Fitting a nanobody to deoxyribose-phosphate aldolase

A surface that mixes charged and oily side chains poses a chemical problem: a binder must cover the nonpolar parts without stranding charges away from water or a partner. The target here, a bacterial deoxyribose-phosphate aldolase, offers such a surface, built mostly from helices. Every structure and outcome below is computed, and none is measured.

Target sequence: MKQDDIAKYIDHTVLAANATRDKIEQICKEADQYKFASVCVNSCWVSLCAKLLEKSEVKVCTVVGFPLGAMSSESKAYEAKKAVLAGADEVDMVINIGYLKNHDDDLVQDDITMVKAASGKATLKVIIETCLLNDEEKVRACRLAKASGADYVKTSTGFSTGGATVEDIKLMRKTVGPELGVKASGGVRTYADARAMVDAGATRIGASAGIAIVEGQHGAH

Starting nanobody: QVQLQESGGGLVQAGGSLRLSCTASGRTFIIGSVGWFRQAPGKEREFVATVVLIIDYTDYADSVKGRFTISRDNAKNTVYLQMNSLKPEDTAVYYCAAQLSGEVRLRVGYDYWGQGTQVTVSS

Modelled complex:
């Protein structure tokens, strides 16, 4: 049976408010050793990660407007601009959920457009926070993100009431088509969890348990 | 309190160029974006271009894209609209407008307006 290396899908994530420099250094070392796709950290840690990973293929991912998405669009865009200048390769923003529920779709698009512009050449992923949305809202958020220049749609912050589900990944993949990225995040802890998301159409996994996920793949052999 | 003053309007032949200026005074540090709008006689005001100051993002109406360029000189609190390849259809009163920091929306919701400057493009 042919299986791809699950490590290449993983954004190795530390977003806890109390993360210290030692923890950030640890996740960078781990991501380089396991050849994860990225480390994912709060924006204040981007420059440290960029320095530590300068000679590595591991990308630096950060979050902006995180976790609530309710910051002004200029604030989210400025956080993205500064993060990219500090060495971020990828930016995960949170959609404005309130604007989406209001059907203020122009405001949702303006928000994403400004962050995309500020992110320059960096990959932009848009977190829609699926646990707060019904299916119509999930579809509409994904369409607006794609129309506004997102490179990925992403399920969850990990800070709300629910995480990634196979059903939501399938819906998001169907909505955005075969080419746009889909990132599953929140509650992905085991190799079985990660494989189910990839099989459903995810092309990136946000996880704090990346080592356990990779070891579960290899231990099954 | 923010005040905006346009300048640089005038008469120009089709195919020509003109540069408009929008100078801000008062509490200019609260400005988040500056936009240009235009209104021809008997028509509704329409969006032309905007710049979001903190990220230097520019947006243009399709009718002017490739011909008009918005730029700025922060030391002078001035935003410019360079208008090239002008057409008779560009004839209008041109207004600059501003949105406050924290309230930026790309094409709508401008709260502060200048008095306007006339641009006339002759054939």
């Amino acid at each position: 049976m042919k299986q791809d290396d699950i490590a290449k899908y993983i954004d190795h994530t530390v977003l806890a408010a109390n993360a210290t420099r030692d923890k950030i250094e640890q996740i960078c070392k781990e991501a380089d050793q396991y050849k994860f796709a990225s480390v994912c950290v709060n924006s204040c840690w981007v420059s440290l990660c960029a320095k530590l990973l300068e000679k590595s293929e591991v990308k630096v991912c950060t979050v902006v407007g995180f976790p609530l998405g309710a910051m002004s669009s200029e604030s989210k865009a400025y956080e993205a601009k500064k993060a990219v200048l500090a060495g971020a390769d990828e930016v995960d923003m949170v959609i404005n959920i309130g604007y989406l529920k209001n059907h203020d779709d122009d405001l949702v698009q303006d928000d994403i457009t400004m962050v995309k512009a500020a992110s320059g050449k960096a990959t932009l992923k848009v977190i829609i926070e699926t646990c707060l949305l019904n299916d119509e809202e999930k579809v509409r958020a994904c369409r607006l993100a794609k129309a506004s220049g997102a490179d990925y749609v992403k399920t969850s912050t990990g800070f709300s009431t629910g995480g990634a589900t196979v059903e939501d990944i399938k819906l998001m993949r169907k909505t955005v088509g075969p080419e746009l990225g889909v990132k599953a995040s929140g509650g992905v802890r085991t190799y079985a969890d990660a494989r189910a998301m990839v099989d459903a159409g995810a092309t990136r996994i946000g996880a704090s348990a990346g080592i356990a996920i990779v070891e579960g793949q290899h231990g099954a052999h | 309190q923010v005040q905006l003053q346009e300048s640089g309007g005038g008469l120009v032949q089709a195919g020509g160029s003109l540069r408009l200026s929008c100078t801000a005074s008062g509490r200019t540090f609260i400005i988040g974006s500056v936009g240009w709008f235009r209104q021809a006689p008997g028509k509704e005001r329409e969006f032309v271009a905007t710049v979001v100051l903190i990220i230097d993002y520019t947006d243009y109406a399709d009718s002017v894209k490739g011909r008009f360029t918005i730029s700025r000189d922060n030391a002078k609190n001035t935003v410019y609209l360079q208008m090239n390849s002008l057409k008779p259809e560009d004839t209008a009163v041109y207004y600059c407008a501003a949105q406050l920091s924290g309230e930026v929306r790309l094409r709508v919701g401008y709260d502060y307006w200048g008095q306007g400057t006339q641009v006339t493009v002759s054939s």

Residues are numbered sequentially along each chain, not by an antibody scheme. Each trial alters the nanobody's binding loops (CDR1, CDR2 or CDR3) and is compared with the parent sequence, the best design so far.

Trial 1. What does I55K + R105W do? Ile55 in CDR2 rests against the target's Ala77, Met114 and Ala118, and Arg105 in CDR3 against its Leu107.

Result: The variant ranks far worse, with no reliable pose. Placing a charged lysine in a nonpolar patch is a plausible cost, though the bulky tryptophan may contribute.

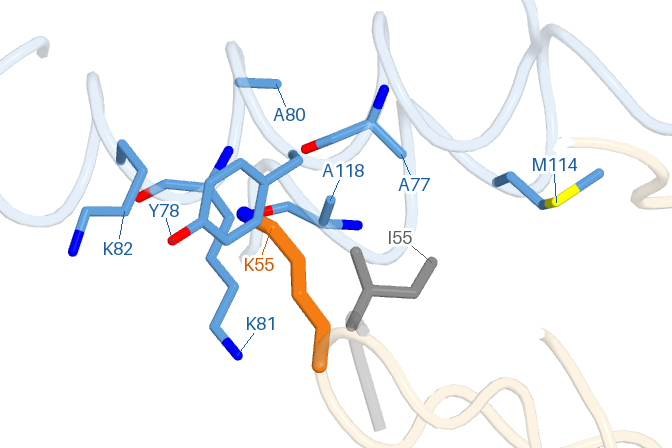
I55K, laid onto the parent's pose near target Ala77, Met114 and Ala118, with the old side chain gray, the new one orange and target residues blue. Each close-up shows one of several predicted models, with close polar atoms joined by dashes; some don't hold up in repeat predictions, and the text doesn't count them.

Trial 2. How does L100D + G102R fare in CDR3? Leu100 grazes target Glu74, to which the backbone of Gly102 makes a hydrogen bond.

Result: It ranks far worse and cannot be placed with confidence. The loop may need glycine's small size, or the new aspartate may repel Glu74.

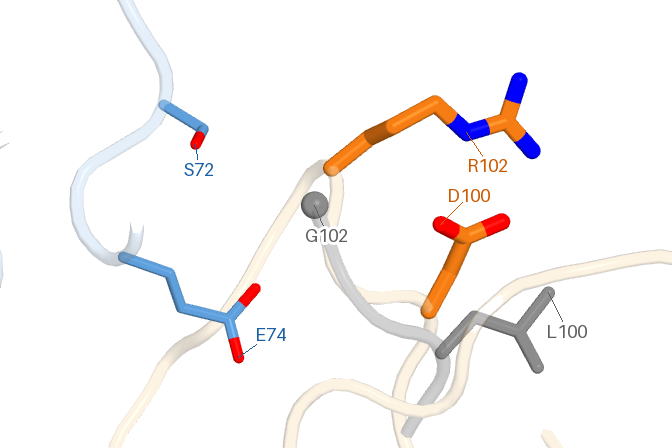
L100D + G102R beside target Ser72 and Glu74.

Trial 3. What follows from V34M + V52I? Val34 in CDR1 has no stable target contact, while Val52 in CDR2 leans on target Met114.

Result: This pair ranks far worse, leaving the binding mode uncertain. Both side chains stay nonpolar, and the contacts do not explain so large a drop.

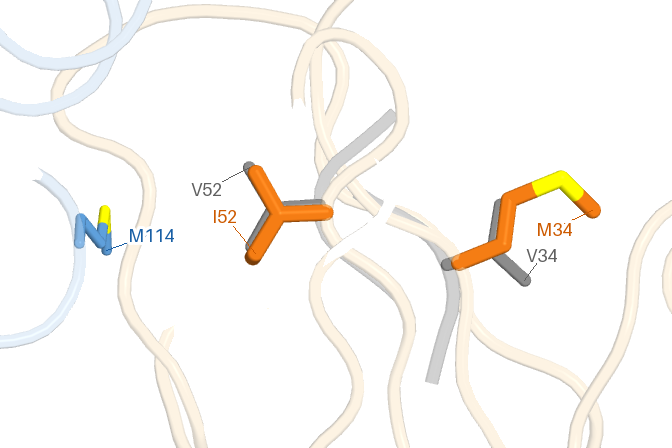
V34M + V52I with target Met114.

Trial 4. What about E103G + V104T in CDR3? The backbone of Glu103 hydrogen-bonds to target Glu74, and Val104 lies against the target's Glu74 and Met114.

Result: The design ranks worse, and no dependable pose emerges. Glycine may loosen the loop, and threonine puts a hydroxyl where a methyl group may fit better.

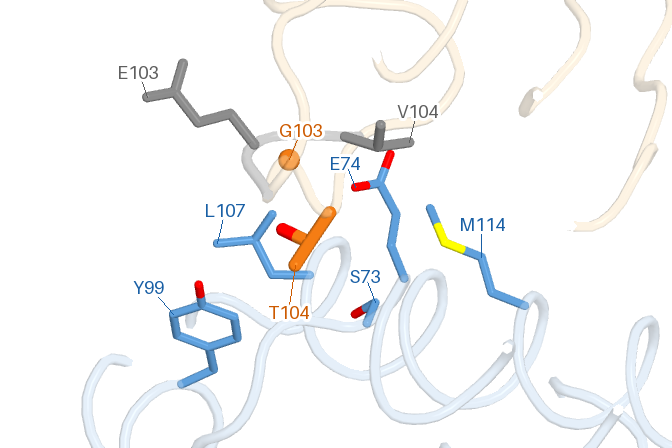
E103G + V104T near target Glu74, Leu107 and Met114.

Trial 5. How does L106I + V108T in CDR3 compare? Leu106 sits against the target's Asp110, Thr113 and Met114, with a backbone hydrogen bond to Asp110. Val108 makes no lasting contact.

Result: It ranks better and becomes the parent sequence. Ile106 keeps the same contacts and Thr108 gains none. Isoleucine's branching near the backbone might steady the loop, or threonine might suit solvent better, but neither effect is isolated.

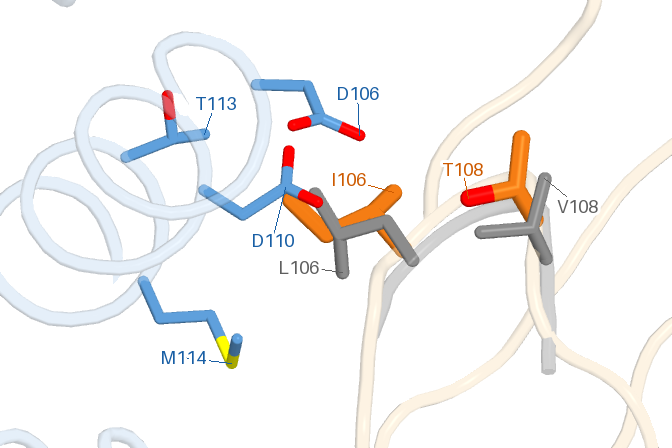
L106I + V108T with target Asp110, Thr113 and Met114.

Trial 6. What happens with S101K + I106N in CDR3? Ser101 brushes target Glu74, and Ile106 covers the target's Asp110, Thr113 and Met114.

Result: The variant ranks far worse and lacks a trustworthy pose. Asparagine is close to isoleucine in size but polar, so lost nonpolar packing is a likely cause, although the lysine may also matter.

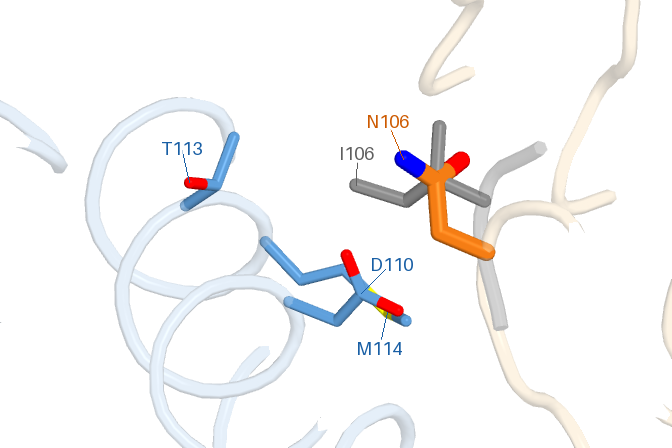
I106N facing target Asp110, Thr113 and Met114.

Trial 7. Where does G32R + E103R rank? Gly32 in CDR1 and Glu103 in CDR3 each only skim target Glu74 in this parent.

Result: It ranks worse. Arg32 forms a salt bridge with Glu74, Arg103 finds no steady partner, and the pose shifts. Binder Tyr57 and Val104 now reach target Met114 and Leu107 respectively, and binder Arg105 pairs with target Asp106. However, binder Ile55 leaves target Ala118, and Glu74 loses both the Gly102 hydrogen bond and the Val104 packing. The new contacts apparently do not repay those losses.

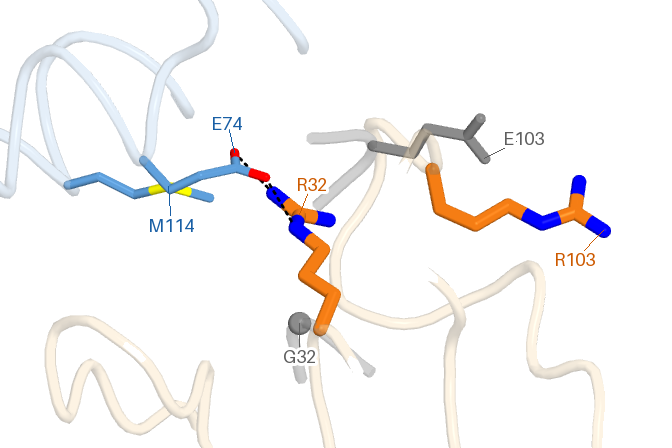
G32R + E103R with target Glu74 and Met114.

Trial 8. What is the effect of F29E + Y57W? Phe29 in CDR1 has no regular target partner, and Tyr57 in CDR2 lies on target Ala117.

Result: The pair ranks better and is carried forward. Trp57 stays on Ala117, Glu29 makes no stable contact, and binder Ile55 gains packing and a backbone hydrogen bond with target Lys81. The larger ring may settle CDR2 against the helices, though F29E could share the credit.

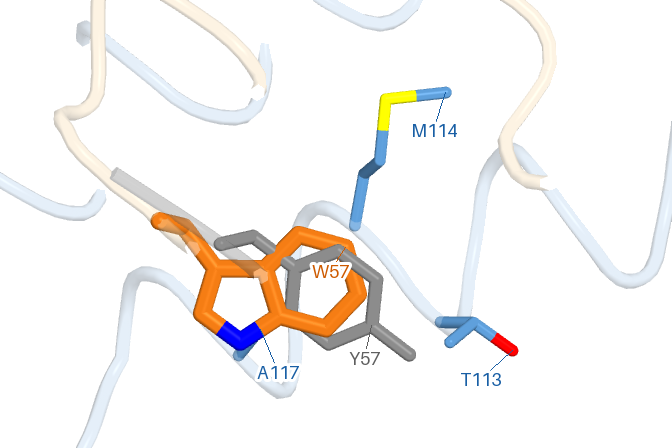
Y57W near target Thr113, Met114 and Ala117.

Trial 9. How does G102H + I106F in CDR3 turn out? Gly102 bonds through its backbone to target Glu74, while Ile106 meets the target's Asp110, Thr113 and Met114.

Result: This design ranks far worse, with its placement unresolved. Either ring could crowd a spot where the loop runs close to the target.

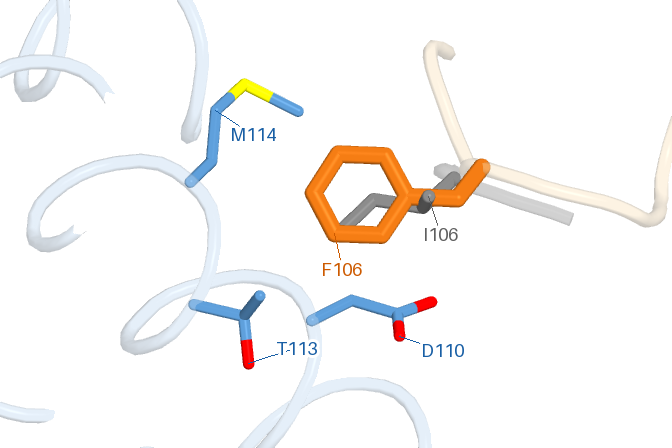
I106F beside target Asp110, Thr113 and Met114.

Trial 10. What comes of I31L + V34M + V52I? In this parent, Ile31 and Val34 in CDR1 and Val52 in CDR2 all lack steady target contacts.

Result: It ranks about the same, so the parent sequence stays. None of the new side chains engages the target. The pair from trial 3 is tolerated here, which suggests that its effect depends on the surrounding sequence.

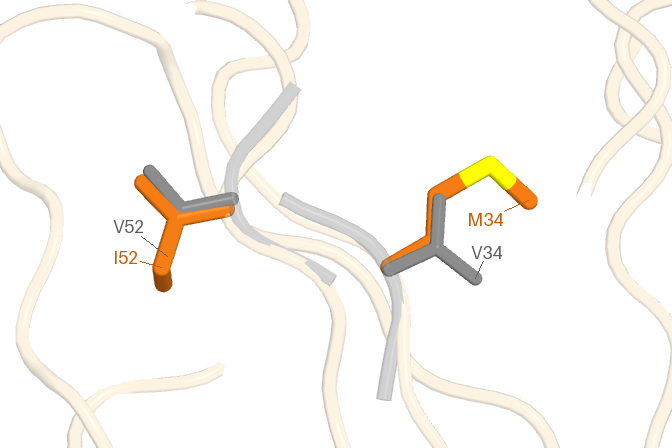
V34M + V52I, with no target residue near enough to draw.

Trial 11. What does E103R + R105N do in CDR3? Glu103 lightly contacts target Glu74, and Arg105 lies along target Leu107.

Result: The variant ranks far worse and yields no convincing pose. Asparagine may be too short to replace arginine's packing. E103R also features in the drop in trial 7, so it may share the blame.

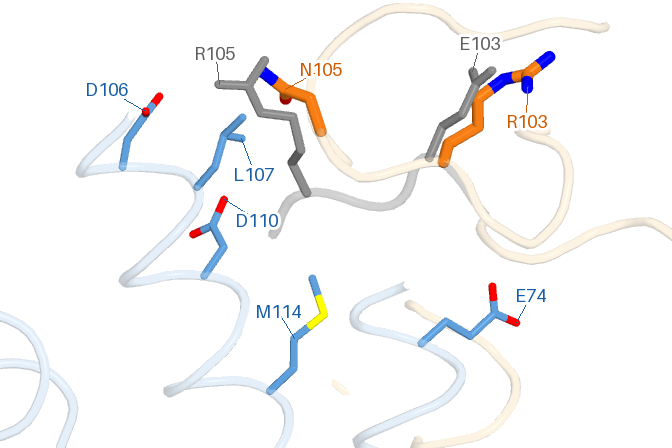
E103R + R105N among target Glu74, Asp106 and Leu107.

Trial 12. How does I31L + S33A + V52I fare? Ile31 and Ser33 in CDR1 and Val52 in CDR2 make no consistent contact with the target.

Result: It ranks better, and all three substitutions join the parent sequence. Ile52 just reaches target Met114, while Leu31 and Ala33 have no stable contacts. Compared with trial 10, this design gains Ala33 and keeps Val34, so the benefit may lie in how those residues support the loops.

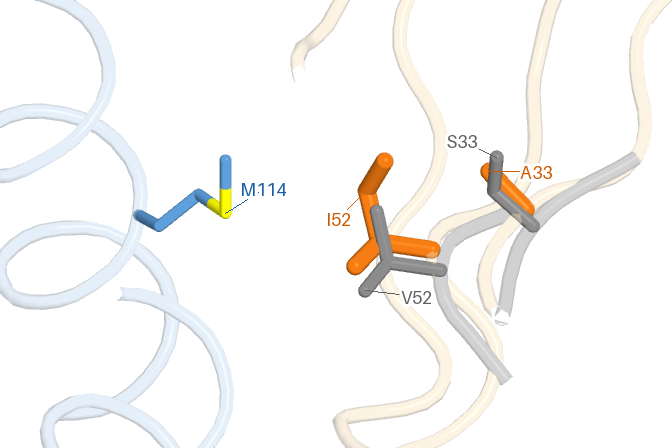
S33A + V52I with target Met114.

Trial 13. What about V104S + R105L + I106L in CDR3? Val104 touches target Glu74. Arg105 now forms a salt bridge with target Asp106 while resting on Leu107, and binder Ile106 holds the target's Asp110, Thr113 and Met114.

Result: The combination ranks far worse, without a reliable pose. Leucine makes the same contacts as Ile106 in the starting design, so the loss of valine's packing or arginine's charge seems the likelier cause.

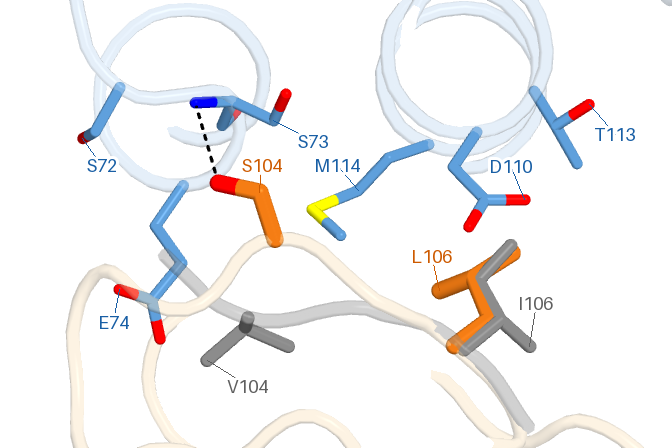
V104S + I106L near target Glu74, Asp110, Thr113 and Met114.

Trial 14. Where does S101R + R105L in CDR3 rank? Ser101 now hydrogen-bonds to target Glu74, and Arg105 engages the target's Asp106 and Leu107.

Result: It ranks far worse. Leu105 still meets Leu107 but cannot form the salt bridge, and Arg101 only grazes Glu74. Losing these polar links probably explains the drop, though their shares cannot be separated.

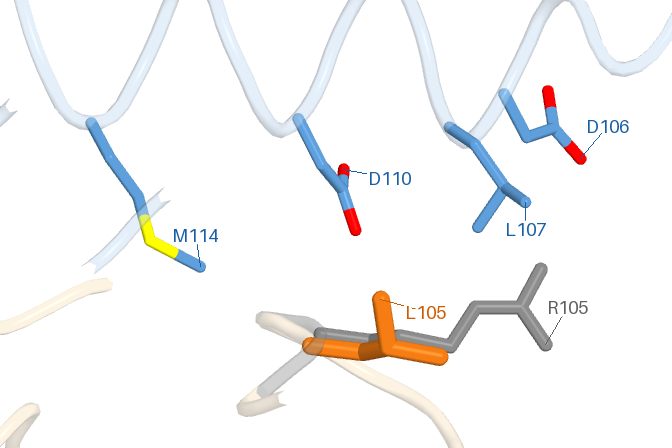
R105L beside target Asp106 and Leu107.

Trial 15. What happens with S101Y + I106W in CDR3? Ser101 bonds to target Glu74, and Ile106 fits against the target's Asp110, Thr113 and Met114.

Result: The design ranks far worse, and its position on the target is uncertain. One or both aromatic side chains may be too large for the space.

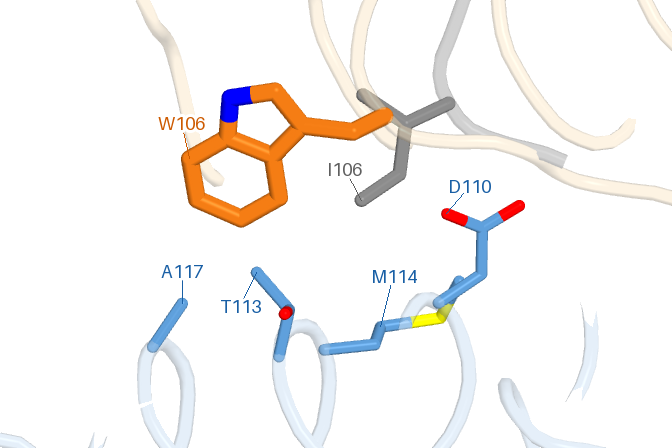
I106W with target Asp110, Thr113, Met114 and Ala117.

The best design comes from trial 12 and carries F29E + I31L + S33A + V52I + Y57W + L106I + V108T. It ranks far better than the start, and its interface is predicted with confidence.

Final sequence: QVQLQESGGGLVQAGGSLRLSCTASGRTEILGAVGWFRQAPGKEREFVATVILIIDWTDYADSVKGRFTISRDNAKNTVYLQMNSLKPEDTAVYYCAAQLSGEVRIRTGYDYWGQGTQVTVSS

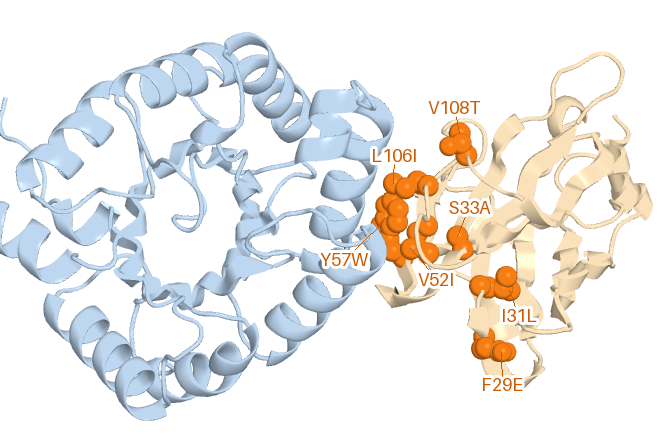
The whole final complex, with the target pale blue, the binder pale orange and side chains that differ from the start as orange spheres.

Against this target, the predictions favor a CDR3 that meets the acidic residues precisely. Small Ser101 and Gly102 hydrogen-bond to target Glu74, with nonpolar Val104 alongside. Arg105 supplies both a positive charge for target Asp106 and a long chain for target Leu107. Binder position 106 suits a medium aliphatic residue, isoleucine in the best design, against the target's Asp110, Thr113 and Met114.

In CDR2 they favor nonpolar cover: Ile54 on target Glu74 and Tyr78, Ile55 on target Ala77, Lys81 and Ala118, and an aromatic residue at 57 on target Ala117.

Because substitutions come in groups, the warnings are inferences. The predictions disfavor lysine at binder position 55, bulk at 101 or 102, arginine at 103, polar residues at 104, loss of Arg105, and polar or aromatic residues at 106. The predicted gains come from conservative changes at the interface, together with substitutions just outside it.